Q: The target is an oxidoreductase FAD/NAD(P)-binding domain-containing protein from Penicillium vulpinum.

Target sequence: MWYTKGHFRKIGMVAGGTGVMPMYQLIRAICENDTGTTEVSLLYANRSESDILLCGELERFARQYAKNFRLRYILDSAPEGWTYGSGYVDRTVLAEQLPALSPDTKVMLCGPPGMVNATKKNLFALSIAKPG

Starting minibinder: GSSVRIEVEIEGNVGVITLELDEDAEGEREEIREAAKELREALRKVIIGLRPKKDPSPESMERLGPLFREALRLLDEELEKVREALEQ

Folding the sequences together gives this model.
């Protein structure tokens, strides 16, 4: 087993574009091997619906492993009838969609450099704002 | 040439390890271990980021999964050492 069961209780993931690819492998392993002990929340950002990779697989896992895996898309340009989020990944979205930032939470970021840099800054700001 | 740049940033109780990668990211295990040791000071909240230097294909990004997993494993090893020390 490539991860140790119980070491990460809550994992927040922010992926952009192709950055979902390394995350999907971890999501699959957790869902298939860590029943109910590790929670994974994926916020997957793309410019448009057509840029979403692995959408069939991700949505199937979200239905099949709802106890372990929560999926949220966010699109810059959402089509009509879109039922997930639209707009930018900002501080408010991160605070709402990721697990509470605590010692039991790990956050993974992967995607375009601009997204990684901006998200890192926002997560620092959220973490520091709760020092007490 | 091919390289991995590893950045560690610590502010308060939050640590971030950022892996800025070319497609040939093999062999960076010792650098990841050193970055994980620096994250011991954070102890509370850890962020691991991959920041590609160029626009990689899905296949190239999939190859980076093992690097993510190795970073998580090394981080967990270092945090476990801290937890053990705090229980003394």
């Amino acid at each position: 087993m490539w991860y140790t069961k119980g070491h990460f209780r809550k994992i927040g993931m922010v992926a952009g574009g192709t950055g979902v690819m390394p995350m999907y492998q971890l999501i699959r392993a957790i869902c298939e091997n860590d029943t109910g002990t590790t929670e994974v929340s994926l916020l997957y950002a793309n410019r448009s619906e057509s840029d979403i990779l692995l959408c069939g697989e991700l949505e199937r896992f979200a239905r099949q492993y709802a106890k372990n895996f929560r999926l949220r898309y966010i699109l810059d340009s959402a089509p009509e009838g879109w039922t997930y989020g639209s707009g930018y990944v900002d501080r408010t979205v991160l605070a709402e969609q990721l697990p509470a930032l605590s010692p039991d939470t790990k956050v993974m970021l992967c995607g375009p450099p601009g997204m990684v840099n901006a998200t890192k800054k926002n997560l620092f700001a959220l973490s520091i704002a709760k020092p007490g | 040439g091919s390289s991995v740049r590893i950045e560690v940033e610590i502010e308060g109780n939050v640590g971030v390890i950022t892996l800025e990668l070319d497609e040939d990211a093999e062999g960076e295990r010792e650098e990841i271990r050193e970055a994980a040791k620096e994250l011991r000071e954070a102890l509370r909240k850890v962020i691991i980021g991959l920041r590609p230097k160029k626009d990689p294909s899905p296949e190239s990004m999939e190859r980076l999964g093992p690097l993510f997993r190795e970073a998580l494993r090394l981080l967990d090893e270092e945090l476990e050492k801290v937890r053990e020390a705090l229980e003394q």

All structures and binding outcomes here come from computation, not measurement.

The first binder mutant combines p.Leu50Arg in strand 3 with p.Phe68Ala and p.Asp76Glu in helix 2. The start has no reliable pose to show what they touch. Is predicted binding better, worse or the same?

A: Worse. The mutant has no reliable pose either, so contacts cannot explain it. The start remains the parent.

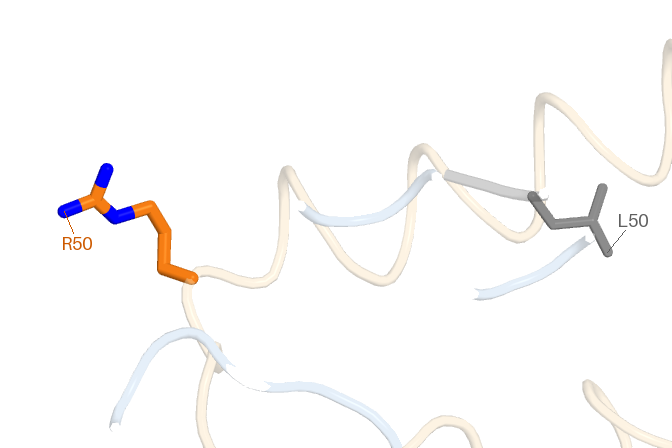
p.Leu50Arg, with the old binder overlaid on the new pose and no target residue near enough to draw; close-ups show old side chains gray, new ones orange and target residues blue. Only one of the repeated predictions is pictured each time, with dashes for its possible hydrogen bonds; a bond that most other predictions lack is treated as absent in the text.

Q: Does p.Lys45Phe, in strand 3 of that same unplaced binder, improve predicted binding?

A: Yes, and this becomes the parent. Phe45 rests against target Leu101, Thr105, Val107, Leu123 and Ser127. An aromatic ring probably suits this largely nonpolar patch better than a charged lysine.

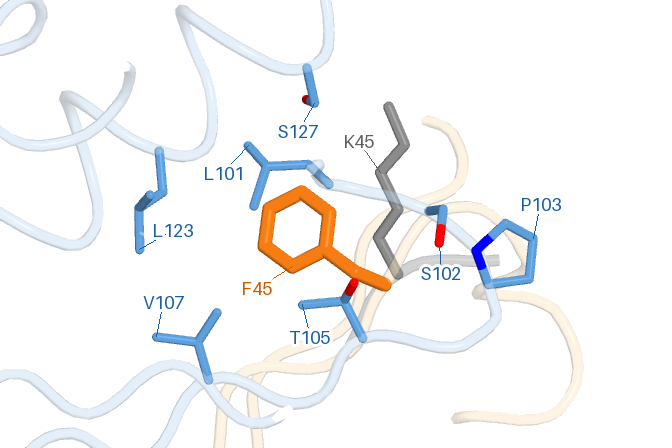
p.Lys45Phe with target Leu101, Val107, Leu123 and Ser127.

Q: Would p.Phe45Trp, p.Leu64Glu and p.Phe68Thr be a step backward? Phe45 holds that patch, while in helix 2 Leu64 grazes target Pro22 and Phe68 lies against Pro22, Met23 and Met108.

A: Yes, predicted binding worsens greatly, and no credible pose remains. Tryptophan may be too bulky, or the polar replacements may spoil the helix's greasy face.

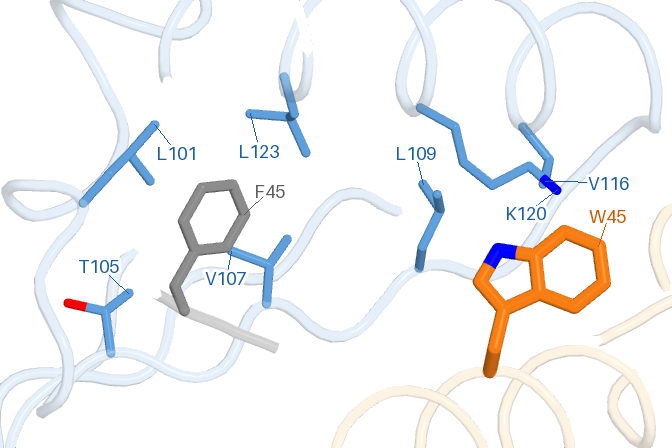
p.Phe45Trp on the parent's pose, with target Leu101, Val107 and Leu123.

Q: Next are p.Ile48Phe and p.Asp76Ser. Ile48, in strand 3, pairs its backbone with target Val107 and Leu109. Asp76 hydrogen-bonds to target His7, touches Phe8 and forms a salt bridge with Lysine's side chain at target position 106. Better, worse or the same?

A: Far worse in the prediction, with no dependable pose. Serine cannot keep the salt bridge, and phenylalanine might crowd the paired strands. Either could be responsible.

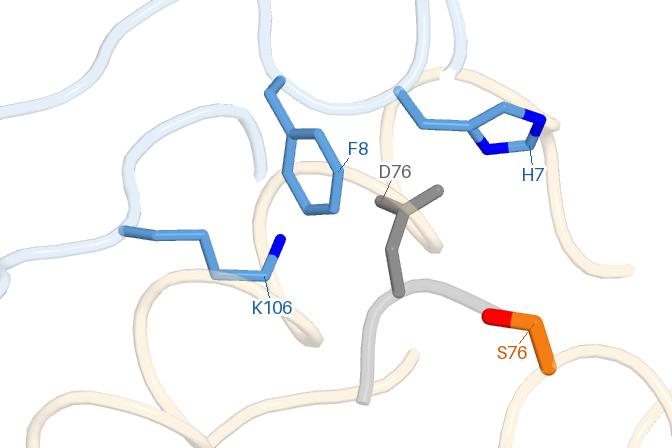
p.Asp76Ser on the parent's pose, with target His7, Phe8 and Lys106.

Q: Does p.Phe68Gly alone, removing the ring from target Pro22, Met23 and Met108, improve on the parent?

A: No, predicted binding declines sharply and the pose becomes uncertain. This lone mutation shows that the position matters, probably because the ring covers nonpolar surface. Glycine may also loosen the helix.

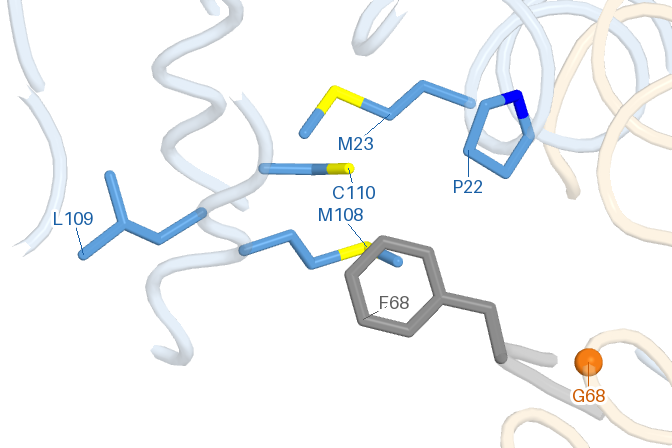
p.Phe68Gly on the parent's pose, with target Pro22, Met23 and Met108.

Q: Would p.Leu43Ala, p.Arg44Lys and p.Leu72Phe be a setback? In the loop before strand 3, Leu43 brushes target Pro103 and Arg44 hydrogen-bonds to the target's Lys130 backbone. Leu72, in helix 2, meets target Trp2, Phe8, Lys106 and Met108.

A: No, a large predicted step forward, and all three are kept. Ala43 makes no lasting contact, Lys44 skims target Ser102 and Pro103, and Phe72 settles against Ile11, Leu26 and Met108. Binder Val16 also reaches target Lys120, and binder Pro56 gains a backbone hydrogen bond to target Thr18. The larger ring may fill its nonpolar site better, though the loop mutations could contribute.

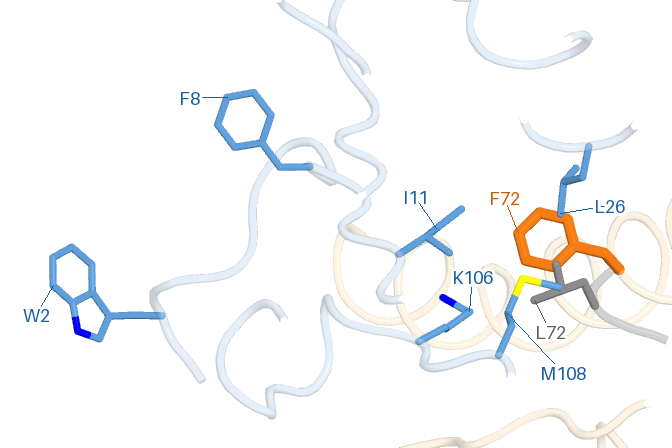
p.Leu72Phe with target Ile11, Leu26 and Met108.

Q: How do p.Glu11Asp, p.Ser57Trp and p.Arg69His compare with this parent? Glu11, in strand 1, leans on target Phe124, loop residue Ser57 grazes target Thr18, and Arg69, in helix 2, touches target Ala29.

A: They are predicted to be far worse, without a trustworthy pose. Tryptophan may not fit beside target Thr18, or the shorter replacements may fall short of their partners.

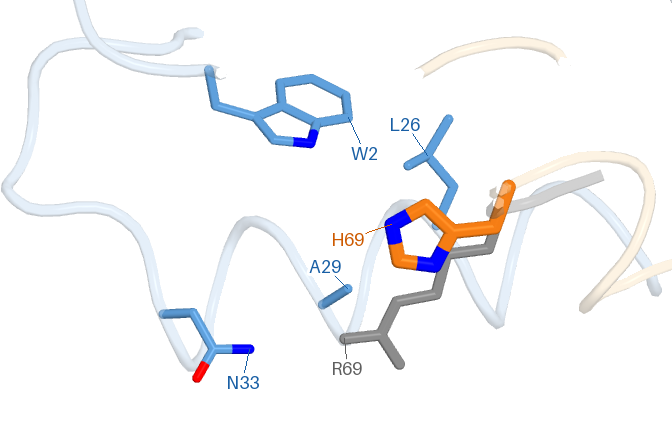
p.Arg69His with target Trp2, Leu26, Ala29 and Asn33.

Q: Do p.Pro56Ser and p.Asp76Glu improve binding? Pro56 has that loop backbone bond to target Thr18, and Asp76 now forms salt bridges with target Arg9 and Lys106.

A: No, predicted binding declines. Ser56 keeps the backbone bond, while Glu76 pairs with target Arg9 alone. Binder Arg51 also nears the like-charged target Lys120. None of these is established as the cause.

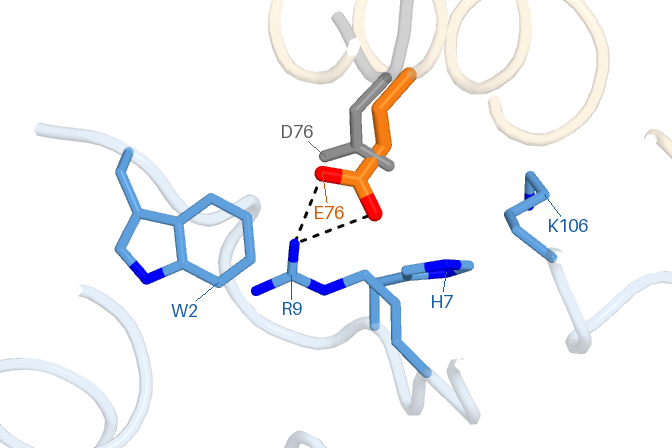
p.Asp76Glu with target Arg9 and Lys106.

Q: Would p.Asp76Glu be a step backward alongside p.Glu31Ala instead? Glu31, in helix 1, has no stable target contact.

A: Yes, predicted binding worsens greatly. Ala31 stays off the target, Glu76 again pairs only with target Arg9, and binder Arg51 picks up target Pro113 and Val116. The contacts do not explain so large a drop.

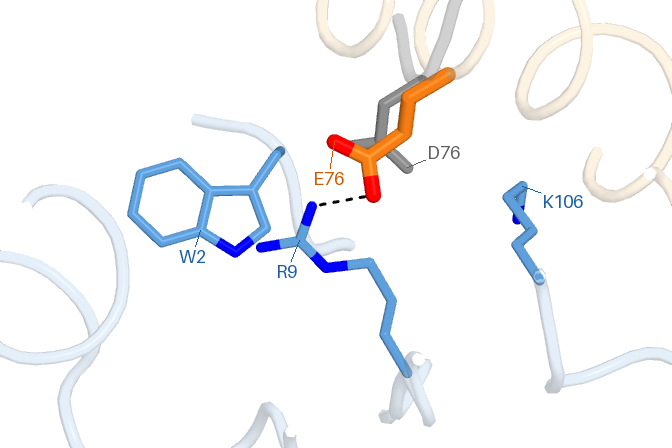
p.Asp76Glu with target Trp2, Arg9 and Lys106.

Q: And p.Asp76Glu with p.Glu59Lys, at a helix 2 position also clear of the target: better, worse or the same?

A: Worse, by prediction. Lys59 finds no partner, and Glu76 pairs with target Arg9 as before. Binder Arg51 and Arg83 lie near target Lys120 and Lys106 respectively, so repulsion may contribute.

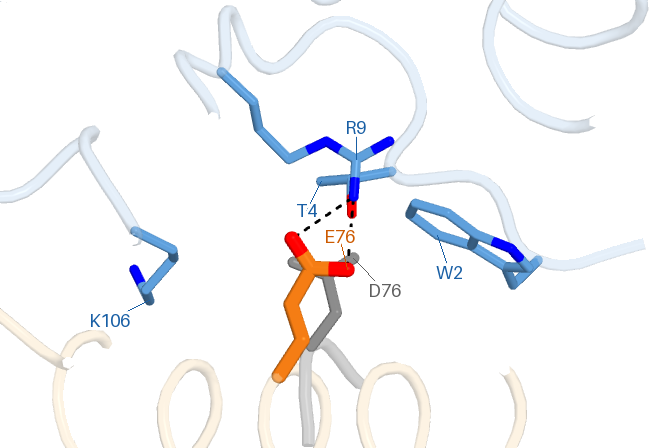
p.Asp76Glu with target Trp2, Thr4, Arg9 and Lys106.

Q: Is binding improved by p.Phe45Met, p.Phe68Gln and p.Arg69Tyr? Phe45 now touches target Leu101, Ser102, Pro103 and Ser127, Phe68 covers Pro22 and Met108, and Arg69 meets Ala29.

A: No, predicted binding falls steeply. The binder sits differently, and none of the new residues holds a contact. Losing both rings is a plausible cause, consistent with the earlier mutants at those positions.

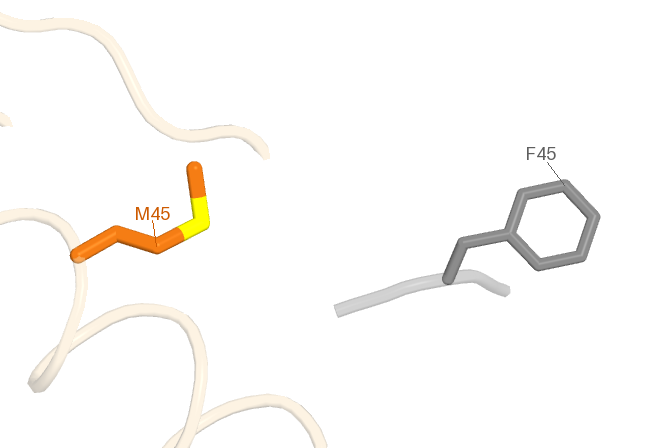
p.Phe45Met, with the old binder overlaid on the new pose and no target residue near enough to draw.

Q: Would p.Gly49Ala and p.Arg83Ser set the binder back? Gly49, in strand 3, just reaches target Leu109. Arg83, late in helix 2, hydrogen-bonds to target His7 and forms a salt bridge with Asp104.

A: No, the prediction is more like standing still, so the parent stays. Ala49 lightly touches target Leu109 and Val116, and Ser83 loses contact. The arginine's interactions seem dispensable, unless the added methyl offsets their loss.

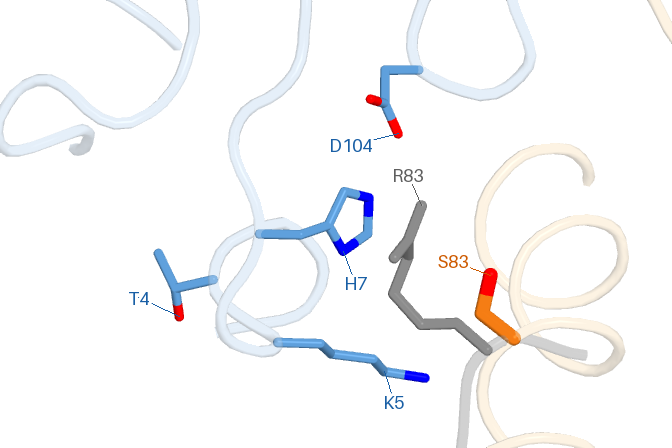
p.Arg83Ser with target His7 and Asp104.

Q: Where do p.Lys44Asn, p.Leu50Val and p.Leu79Arg leave binding? Lys44 skims target Ser102 and Pro103. Leu50 touches target Pro22 and Cys110 and pairs its backbone with Leu109. Leu79, in helix 2, rests on target Lys106.

A: It is predicted to be worse, and the pose shifts. Asn44 touches target Leu101 and hydrogen-bonds to the Ser102 backbone, but Val50 loses contact and Arg79 only brushes target Pro103. Target Val107 now pairs with binder Phe45 and Ile47 instead of Val46, suggesting that the strand has slipped into a less favorable alignment.

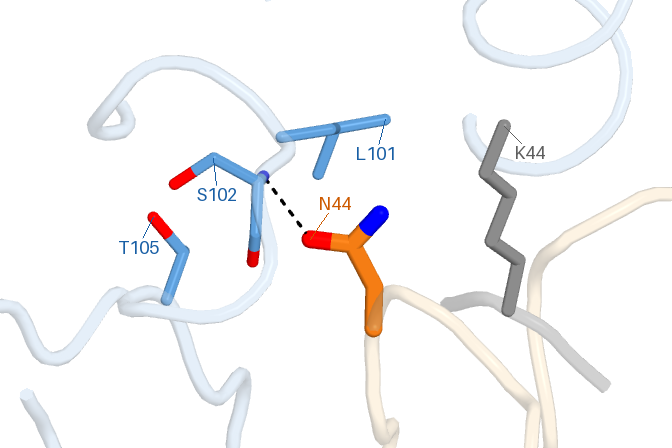
p.Lys44Asn, with the old binder overlaid on the new pose, beside target Leu101, Ser102 and Thr105.

Q: Do p.Glu28Leu, p.Gly49Ile and p.Asp76Glu improve on the parent? Glu28, in helix 1, is off the target, Gly49 grazes target Leu109, and Asp76 bridges to target Arg9 and Lys106.

A: Yes, predicted binding improves, and all three carry forward. Leu28 makes no contact, Glu76 pairs with target Arg9, and Ile49 packs against target Leu109 and Val116. Isoleucine favors strands and offers more nonpolar surface than glycine or alanine, making it the likeliest contributor, although it is not tested alone. Glu76 evidently can be part of a gain.

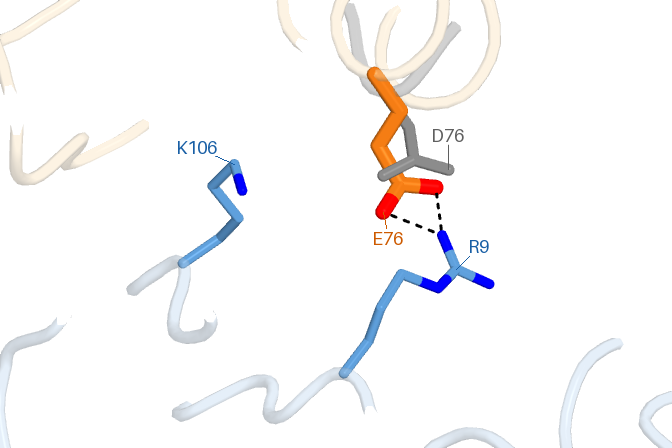
p.Asp76Glu with target Arg9 and Lys106.

Q: Would p.Arg73Ile, at a helix 2 position with no lasting contact, be a step backward?

A: No, predicted binding holds about level, and it is not kept. Ile73 reaches target Trp2, but binder Glu11 loses its packing on target Phe124. An extra nonpolar contact need not bring a net gain.

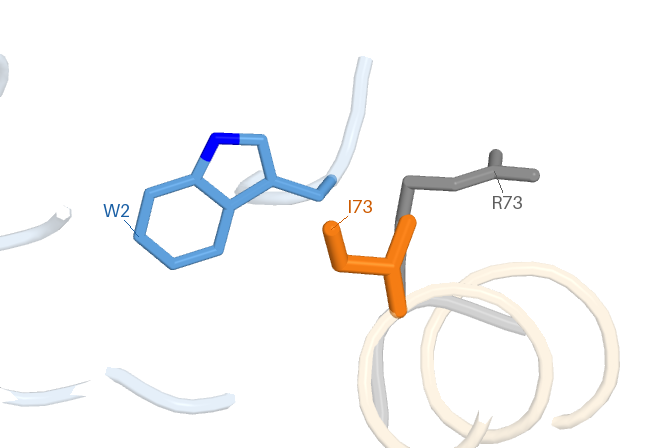
p.Arg73Ile with target Trp2.

Q: Are p.Glu9Thr, p.Leu50Gln and p.Met61Ser better, worse or the same? Glu9, in strand 1, forms a salt bridge with target Lys120. Leu50 still meets target Pro22, Leu109 and Cys110, and Met61, in helix 2, covers target Thr18, Met21 and Pro22.

A: Worse, as modelled. Thr9 loses the bridge. Gln50 keeps the backbone pairing and touches target Met108 and Cys110 but leaves Pro22, while Ser61 retains only Met21. The lost charge pair and thinner nonpolar cover could both matter.

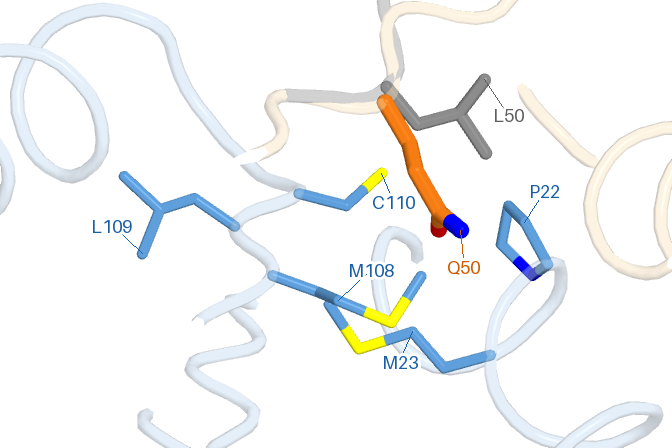
p.Leu50Gln with target Pro22, Met108, Leu109 and Cys110.

Q: Does binding improve with p.Pro56Ser and p.Arg69Lys? Pro56 bonds through its backbone to target Thr18, and Arg69 touches target Ala29.

A: No, predicted binding is on a par, and the parent stands. Ser56 preserves the bond, which needs no particular side chain. Lys69 moves to target Trp2 and Leu26, apparently an even trade.

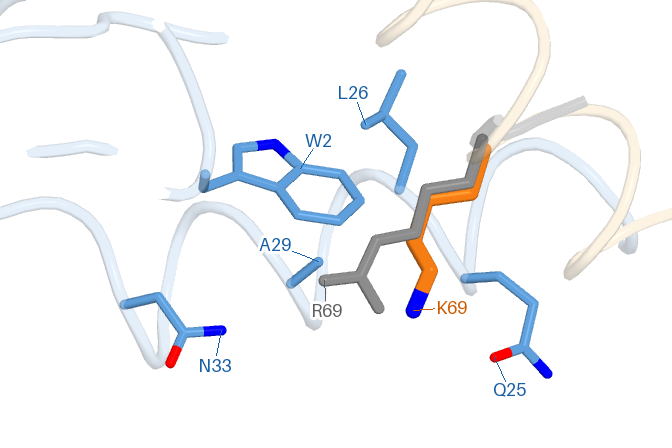
p.Arg69Lys with target Trp2, Leu26 and Ala29.

Q: Would p.Glu31Ala in helix 1 with p.Leu67Lys in helix 2 be a step backward? Neither old residue holds a target contact.

A: No, a predicted step forward, giving a new parent. Neither new residue contacts the target, so the interface offers no explanation. Ala31 also appears in a much poorer mutant above, so it is no general remedy.

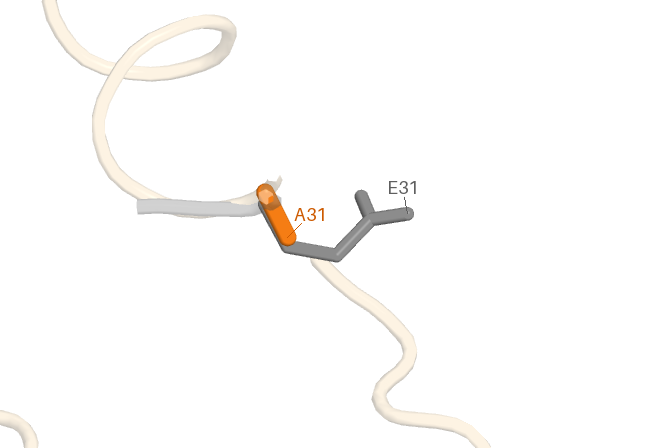
p.Glu31Ala, with no target residue near enough to draw.

Q: How do p.Val14Asn, p.Arg69Val and p.Glu84Tyr compare? Val14, in strand 2, rests on target Phe124. In helix 2, Arg69 now grazes target Gln25, Leu26 and Ala29, while Glu84 is clear of the target.

A: About the same in the prediction, so they are not kept. Asn14 retains target Phe124 and adds a hydrogen bond to Ser127, Val69 packs on target Gln25 and Leu26, and Tyr84 touches nothing steadily. These positions seem to allow some variety.

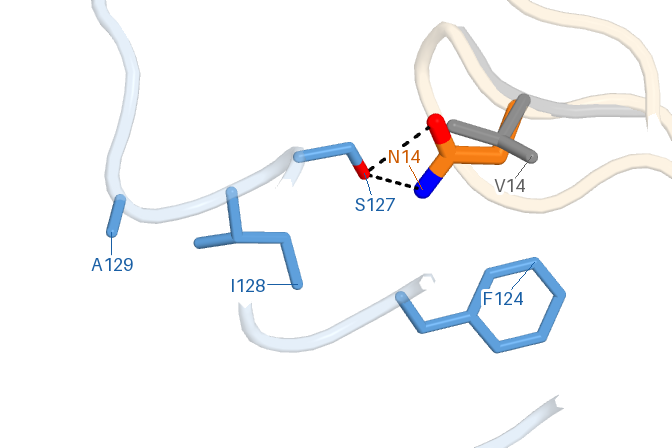
p.Val14Asn with target Phe124 and Ser127.

Q: Which design is best overall?

A: The parent carrying p.Glu28Leu, p.Glu31Ala, p.Leu43Ala, p.Arg44Lys, p.Lys45Phe, p.Gly49Ile, p.Leu67Lys, p.Leu72Phe and p.Asp76Glu. Its predicted binding is far better than the start's, with a confidently modelled interface.

Final sequence: GSSVRIEVEIEGNVGVITLELDEDAEGLREAIREAAKELREAAKFVIIILRPKKDPSPESMERLGPKFREAFRLLEEELEKVREALEQ

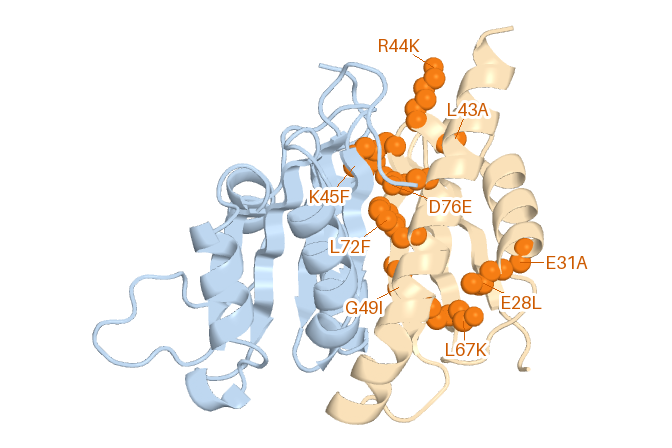
The final complex, target pale blue and binder pale orange, with side chains that differ from the start as orange spheres.

Q: What does this target want from a binder?

A: The predictions favor a strand paired with target Val107 and Leu109 through the backbones of binder Ile48 and Leu50, flanked by nonpolar side chains. Binder Ile47 and Ile49 cover target Leu109, Val116 and Leu123, and Val14 and Val16 cover target Phe124.

They favor phenylalanine at binder position 45, finally beside target Ser102, and at 68, on target Pro22. Single mutations support both. With less certainty, they favor Phe72 against target Ile11, Leu26 and Met108, and Met61 over target Thr18, Met21 and Pro22. Acidic side chains at binder positions 9 and 76 complement target Lys120 and Arg9.

The predictions disfavor replacing Phe45 or Phe68, shifting the strand pairing, and putting small or polar residues at binder positions 50 and 61, though most of that evidence comes from combined mutations. Extra contacts from binder positions 14, 69 and 73 bring no clear predicted gain.